Designing an antibody Fv against an McjB C-terminal domain protein

The target was a microcin J25-processing protein McjB C-terminal domain-containing protein from Actinomycetes, possibly just one domain of it.

Target sequence: MNRPLDAARPRLSPRRRLPARTAVAAACLLARLSPRHLRAVLSLLRRGARPATHDQALAARRDVTATSTLCAGRYCLQRSLAVVLLCRLRGTWPAWCTGVRMPPFAAHAWVEVDGRPVGEPEDVATYHVLITVPPK

Starting antibody: VH: EVQLVESGGGLVQPGRSLRLSCTTSGFTFSIFGMSWFRQAPGKGLEWVGFIDNSSYGSTAEYAAFVKGRFTISRDDSRSIAYLQMTSLKPEDTAVYYCSREGDPKDLFQYWGQGTLVTVSS VL: DILMTQTPLSLSVTPGQPASISCKSSQSLLYWEELNPLYWYLQKPGQSPQLLIYEASKRASGVPERFSGSGSGTDFTLKIRRVEAEDVGVYYCMQVLQTPLTFGQGTKVEIK

Here is the predicted structure of the unmutated complex.
């Protein structure tokens, strides 16, 4: 059982919409990778980026959700990847996280800044982290 | 300190109903799911079902043997989970336990003492 | 439903000797090449269950180092390096990959 998606979908200017759509498209490709390959690719991509602030990660998350409304469960991986990729395009990197809770068994993916999940319901803090790619 | 106390067990005749309570304290009940388990005398553990937290709509799932007879509910304001049992059968005789779900590192680490339900003529 | 099969169902052990319990699942529990949601519990006589091992191989808080879990996929093992008198009781494996949650039949460990 997956987390409900944010319902908000604010209008974006074309200048914000294009990079967000690009990040989402790239995230869809990355989401096909095995956990090992995904960790390796993200570890490479984070090189040279500054740690994101909470506001920067949240802004990226809002832009991503404004351009992708079709997800349930599976799209949390795609969403979290798009957020880190969009942050990377903007020169920053939040911590990318994936984890589980049980029961019922559920997997989730999100981003954190300073150990705090960004734009997530309160109970995400109780998930057990399986993989994280923090800023370097 | 996390505590769970099951109550409401007793001797009932087949076909009757009984409601069990799981009273909790020491944690924020509303952000955790809750499972019910049972153990017939001298037998192994068996999962009865669970109820999720309100972020997941407080939905419940049940083991196949329960279908249609038991209902799990929760009252977040009182930090209590319930197991409503109907159409009780002698094979439902067991000690019933509740336990907290959530973090994989302490999944079902906390159990109450159990409450005995005996279904007999 | 995922069937969990424990062997042996009963085990008599001389104090200080090792014990080993096998748990096999009817289908693989491995999630995303990383996680085996397989749990071990001990129920001491007259007590409620207590968590020993989470995620197949990780000791829960406060569990002695003599307990270890291993395995992946369908085959899992709980080992007690040197059995002590306080270790008597019934050991259960449980899968948490999907509902219904299912236990093995239990392995009763006794002291010789």
């Amino acid at each position: 059982m997956n987390r409900p998606l944010d319902a908000a979908r604010p209008r974006l200017s074309p200048r914000r919409r294009l990079p967000a759509r690009t990040a989402v498209a790239a995230a869809c490709l990355l989401a096909r990778l095995s956990p090992r390959h995904l960790r390796a690719v993200l570890s490479l991509l984070r090189r040279g980026a500054r740690p994101a602030t909470h506001d920067q990660a949240l802004a990226a998350r809002r832009d991503v959700t404004a351009t992708s409304t079709l997800c349930a469960g599976r799209y949390c991986l795609q969403r979290s990847l798009a957020v880190v990729l969009l942050c990377r395009l903007r020169g920053t990197w939040p911590a990318w996280c994936t984890g589980v809770r049980m029961p019922p068994f559920a997997a989730h993916a999100w981003v954190e800044v300073d150990g705090r999940p960004v734009g997530e319901p309160e109970d995400v803090a109780t998930y057990h982290v399986l993989i994280t790619v923090p800023p370097k | 300190e996390v505590q769970l106390v099951e109550s409401g067990g007793g001797l009932v005749q087949p076909g009757r109903s009984l409601r069990l309570s799981c009273t909790t304290s020491g944690f924020t009940f509303s952000i955790f799911g809750m499972s019910w388990f049972r153990q017939a005398p001298g037998k192994g553990l068996e999962w009865v079902g669970f109820i999720d937290n309100s972020s997941y709509g407080s939905t419940a799932e049940y083991a196949a043997f329960v279908k249609g007879r038991f209902t799990i509910s929760r009252d977040d304001s009182r930090s209590i989970a319930y197991l409503q049992m109907t159409s009780l059968k002698p094979e439902d005789t067991a000690v019933y336990y509740c336990s907290r779900e959530g973090d994989p590192k302490d999944l079902f680490q906390y159990w109450g003492q159990g409450t005995l339900v005996t279904v007999s003529s | 439903d995922i069937l969990m099969t424990q062997t042996p169902l009963s085990l008599s052990v001389t104090p200080g000797q090792p014990a080993s319990i096998s748990c096999k699942s009817s289908q693989s529990l491995l999630y995303w090449e990383e996680l085996n949601p397989l749990y071990w519990y001990l129920q001491k006589p007259g007590q409620s269950p207590q968590l020993l091992i989470y995620e197949a191989s990780k000791r829960a808080s406060g569990v002695p180092e003599r307990f270890s879990g291993s395995g992946s996929g369908t085959d899992f093992t709980l080992k007690i390096r040197r059995v002590e008198a306080e270790d008597v009781g019934v050991y259960y494996c449980m899968q948490v990959l999907q509902t219904p949650l299912t236990f093995g039949q239990g392995t009763k460990v006794e002291i010789k």

The site centered on the target's M102, P103, P104 and F105, a hydrophobic loop. Around it lay strand residues such as R101, H128, L130 and I131, and helix residues such as P35, E122, D123 and T126. Antibody residues are always marked heavy or light here, and numbering is sequential along each chain. Every structure and binding effect described was computed, not measured. Each trial was compared with the baseline, the best design up to that point.

1. Heavy D52L and heavy D103E reduced predicted binding. Heavy D52, in CDR-H2, had formed a salt bridge with the target's R101, while heavy D103, in CDR-H3, only grazed T126 and H128. Leucine cannot pair with a charge, which may explain the loss, but the variant could not be placed reliably and neither edit was tested alone.

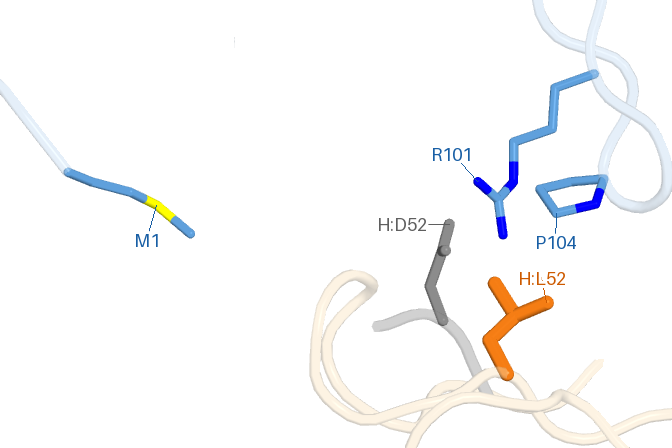
Heavy D52L near target R101 and P104, with the old side chain gray, the new one orange and target residues blue. Here and below, any dashes link polar atoms that lie close in one sampled model; some don't hold up in repeat predictions, and the text doesn't count them.

2. With heavy D52T and heavy Y56V, predicted binding was essentially unchanged. Threonine traded the salt bridge for packing against target P104, and valine gave up the tyrosine's hydrogen bonds to R3, R101 and Y127. New hydrogen bonds, from the heavy I31 backbone to R101 and from heavy S55 to D123, may have compensated. The starting design remained the baseline.

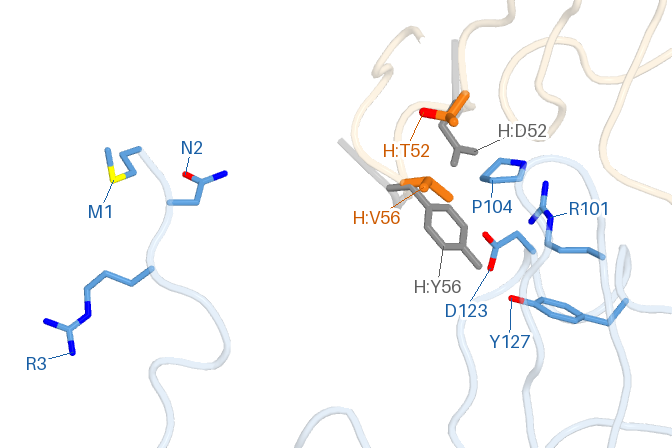
Heavy Y56V and heavy D52T with target R3, R101, P104, D123 and Y127.

3. Heavy E101L and light L97K were predicted to be neutral and were not kept. In CDR-H3, leucine rested against target P103 as glutamate had. In CDR-L3, lysine largely lost the old leucine's contact with target F105. Packing elsewhere was both gained and lost, perhaps evening out.

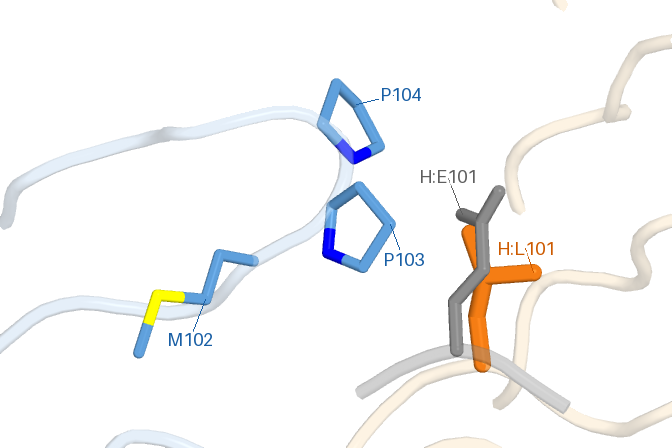
Heavy E101L beside target M102, P103 and P104.

4. Light E33I and light L35V, both in CDR-L1, gave a predicted loss. Light E33 had touched target P35, and light L35 had sat against the hydrophobic V100, F105 and L130. The shorter valine may have filled that patch poorly, or the glutamate may have mattered. With no dependable model of the complex, the cause stayed open.

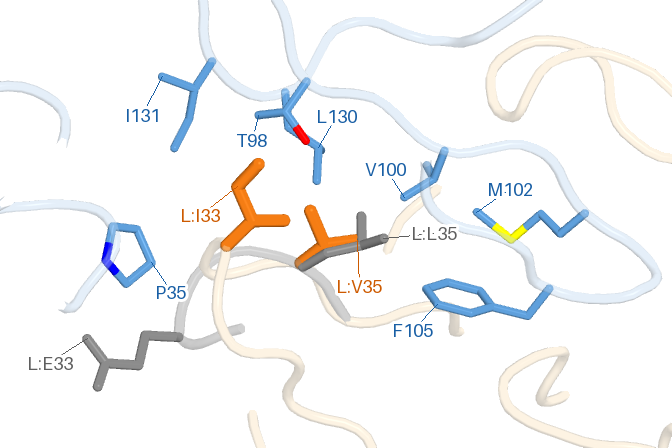
Light E33I and light L35V, overlaid on the earlier design's pose, with target P35, V100, F105 and L130.

5. Heavy F50Y and light L101M left predicted binding about the same. Tyrosine met target P104 as phenylalanine had, and methionine took over leucine's contact with target P103. These prolines seemed to tolerate similar nonpolar surfaces, and the baseline stood.

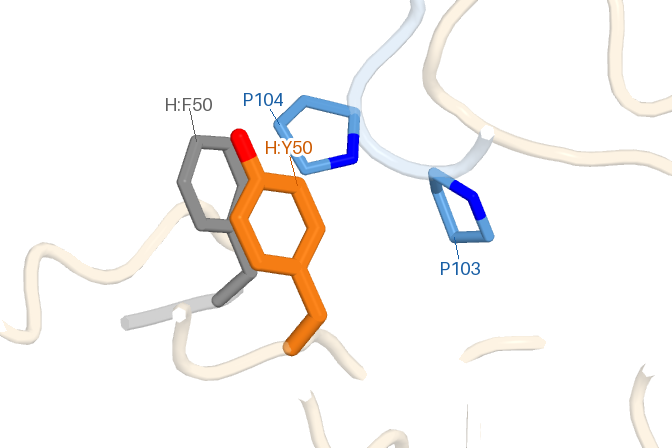
Heavy F50Y next to target P103 and P104.

6. Heavy E101Q and light E34L improved predicted binding, and both entered the baseline. Glutamine kept the packing on target P103 and added a hydrogen bond to its backbone, which an amide can donate and a charged carboxylate cannot. Leucine stayed against target P35 and also reached I131, a good match for that nonpolar surface. Either edit, or both, could have produced the gain.

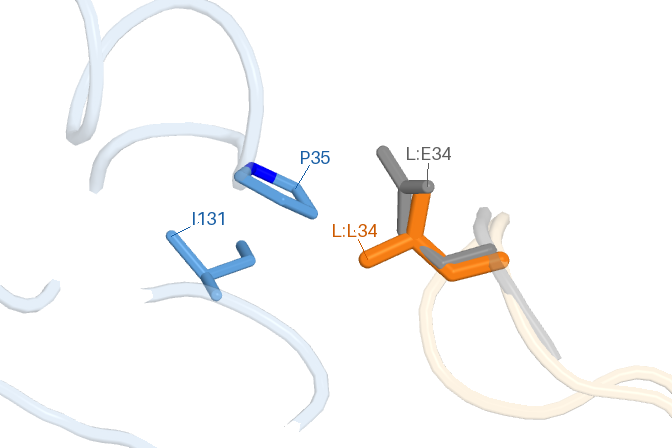
Light E34L with target P35 and I131.

7. Heavy K105I and heavy L107S, in CDR-H3, were predicted to be deleterious. The lysine had lain against target H128, which isoleucine scarcely reached. The leucine had covered target P103, whereas the small, polar serine only brushed M102. Thinner packing is a plausible cause, and heavy Y56 also lost a hydrogen bond to target D123.

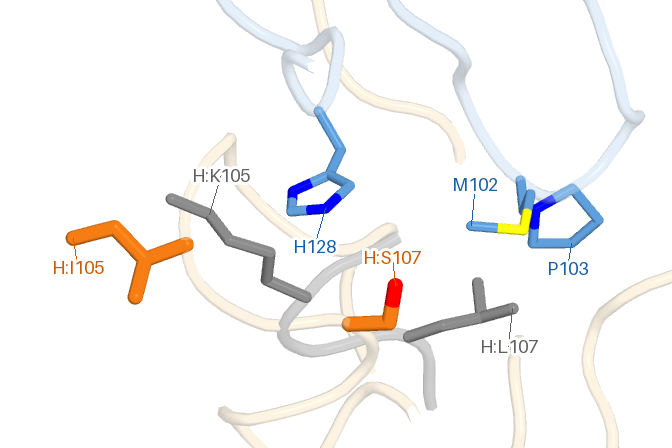
Heavy L107S and heavy K105I with target M102, P103 and H128.

8. Heavy I31L and heavy G102L brought a large predicted gain and were carried forward. In CDR-H1, heavy I31 had lacked a stable contact, but leucine packed against target E122 and D123. Heavy G102 had only skimmed the target in the baseline. Its replacement leaned on H128 and restored a backbone-to-backbone hydrogen bond with M102 seen in the starting design, perhaps because leucine is less flexible than glycine. Heavy N53 also gained a hydrogen bond to D123. The credit could not be divided between the edits.

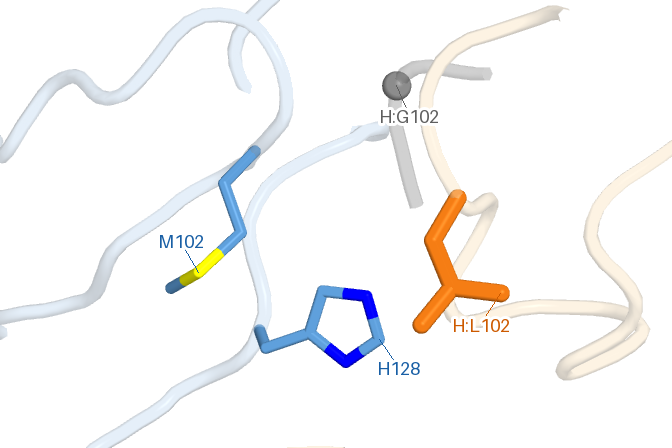
Heavy G102L beside target M102 and H128.

9. Light P37V and light V96I were level with the baseline by the score and were not adopted. Light V37 retained the contact with target M102 and added F105, while light I96 touched M102 and P103 as before. This side of the loop may already have been adequately covered.

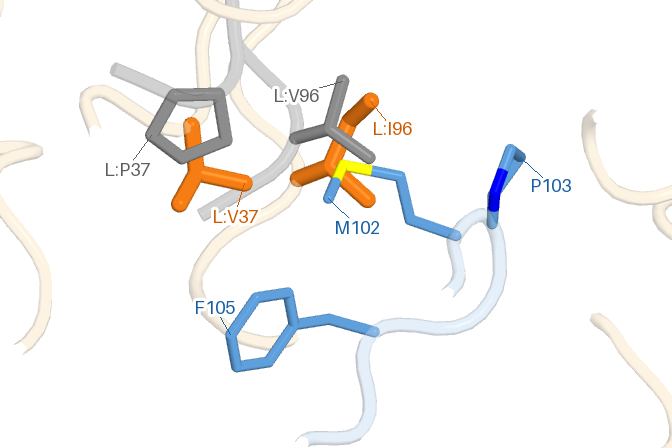
Light V96I and light P37V with target M102, P103 and F105.

10. The variant with light L34P and light L101R was predicted to bind far worse. Light L34 had packed against target P35 and I131, and light L101 had been just within reach of P103. No trustworthy arrangement emerged for the variant. Proline might have distorted CDR-L1, or arginine might have brought a bulky charge too near the hydrophobic loop.

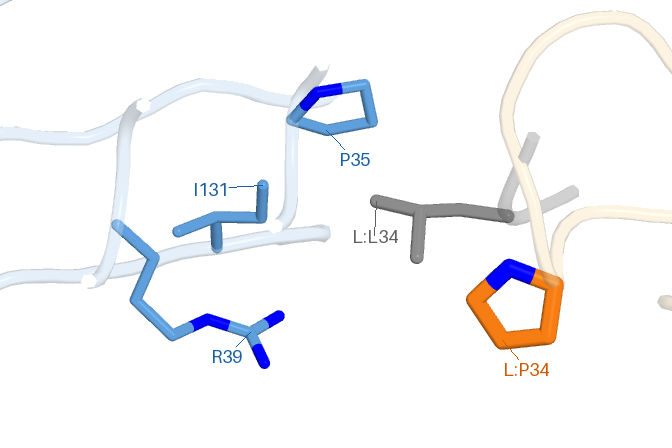
Light L34P, superimposed on the earlier design's pose, with target P35, R39 and I131.

11. Heavy F108N and light L35I made a design that was superior by the score, and it became the baseline. Heavy position 108 had no lasting target contact before or after. Light I35 held on to target L130 but lost the leucine's contacts with V100 and F105. The contacts did not explain this gain.

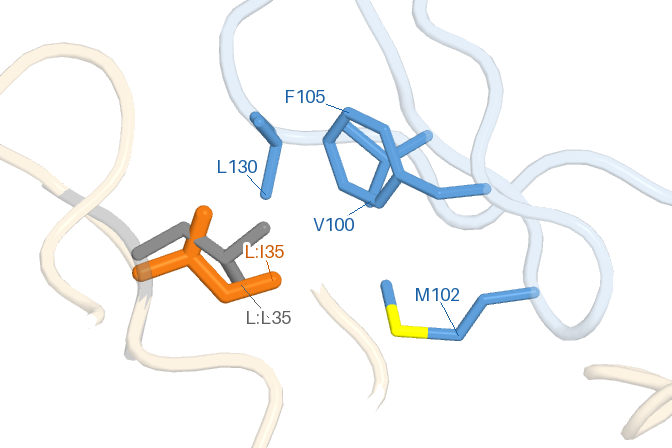
Light L35I with target V100, M102, F105 and L130.

12. Heavy L31K and light E33D sharply reduced predicted binding. Lysine might seem a natural partner for the target's acidic E122 and D123, yet it lost leucine's packing there and lay against T126, forming no salt bridge. The shorter light D33 no longer held target P35. New contacts between CDR-L3 and target P104 and F105 suggested a shifted fit, which did not make up the difference.

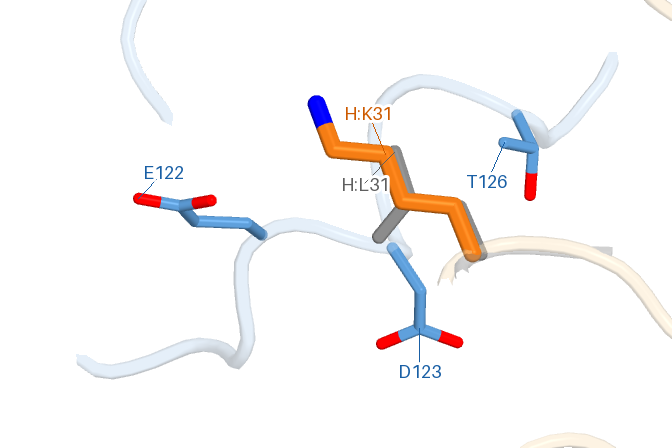
Heavy L31K with target E122, D123 and T126.

13. Heavy Y56D and heavy P104F caused a large predicted loss. The tyrosine had packed against target R101 and A106 and hydrogen-bonded to Y127. Aspartate formed a salt bridge with R101 instead, but sat close to the similarly charged D123. Phenylalanine widened the proline's T126 contact to span A125 through H128, while heavy Q101 lost its hydrogen bonds to target R101 and T126. Repulsion and a disturbed CDR-H3 may have outweighed the added contacts.

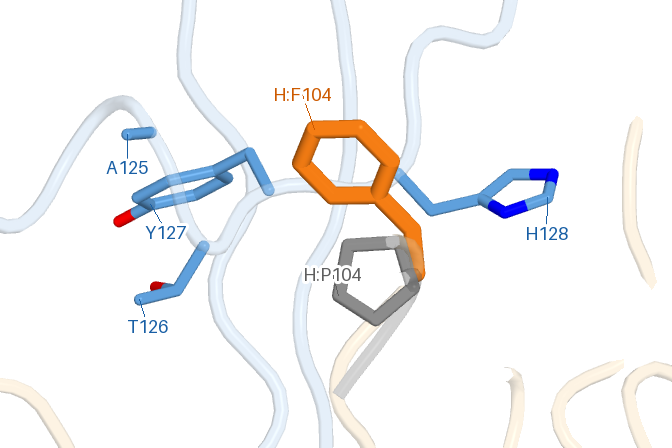
Heavy P104F with target A125, T126, Y127 and H128.

14. Heavy D52Q and light L101V were inferior by the score. Glutamine replaced the salt bridge to target R101 with a hydrogen bond and stopped packing on P104, while valine lost leucine's faint touch on P103. Heavy N53 gained a hydrogen bond to R101 as heavy Q101 lost its own. Giving up the charge pair may have contributed, although trial 2 had tolerated that in a different setting.

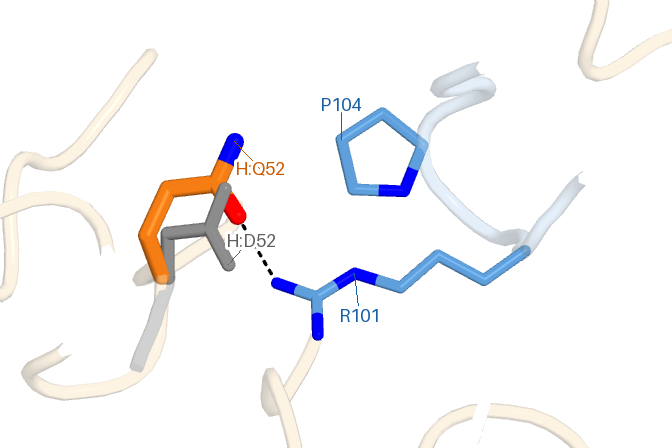
Heavy D52Q beside target R101 and P104.

The best design came from trial 11 and was predicted to bind far better than the start, with a confidently modelled interface. It carried heavy I31L, heavy E101Q, heavy G102L, heavy F108N, light E34L and light L35I.

Final antibody: VH: EVQLVESGGGLVQPGRSLRLSCTTSGFTFSLFGMSWFRQAPGKGLEWVGFIDNSSYGSTAEYAAFVKGRFTISRDDSRSIAYLQMTSLKPEDTAVYYCSRQLDPKDLNQYWGQGTLVTVSS VL: DILMTQTPLSLSVTPGQPASISCKSSQSLLYWELINPLYWYLQKPGQSPQLLIYEASKRASGVPERFSGSGSGTDFTLKIRRVEAEDVGVYYCMQVLQTPLTFGQGTKVEIK

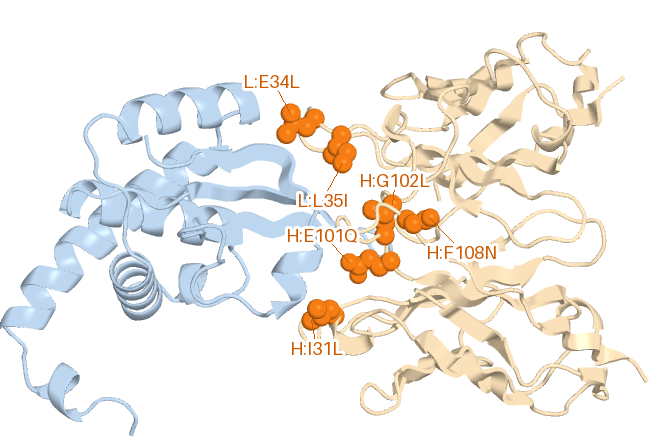
The final complex, with the target pale blue, the antibody pale orange and side chains that differ from the start as orange spheres.

Against this target, the predictions favored nonpolar cover for the M102 to F105 loop, combined with hydrogen bonds to its backbone. Heavy F50, light Y31, light P37 and light V96 supplied cover, while the heavy L102 backbone and light Y39 bonded to the backbone of M102. The nonpolar patch of P35, L130 and I131 suited large hydrophobic side chains, as in light W32, light L34 and light I35. On the polar side, the favored design met target R101 with acidic heavy D52, aromatic heavy Y56 and the amide of heavy Q101. It met target D123 with uncharged partners: heavy L31 for packing, and heavy N53 and heavy S55 for hydrogen bonds.

Because edits came in pairs, the warnings are tentative. The predictions disfavored designs with lysine at heavy 31, leucine or glutamine at heavy 52, aspartate at heavy 56, phenylalanine at heavy 104 or serine at heavy 107. The same held for replacing light E33, or placing proline at light 34 or arginine at light 101. Neither a nearby opposite charge nor extra packing was enough to ensure a predicted gain.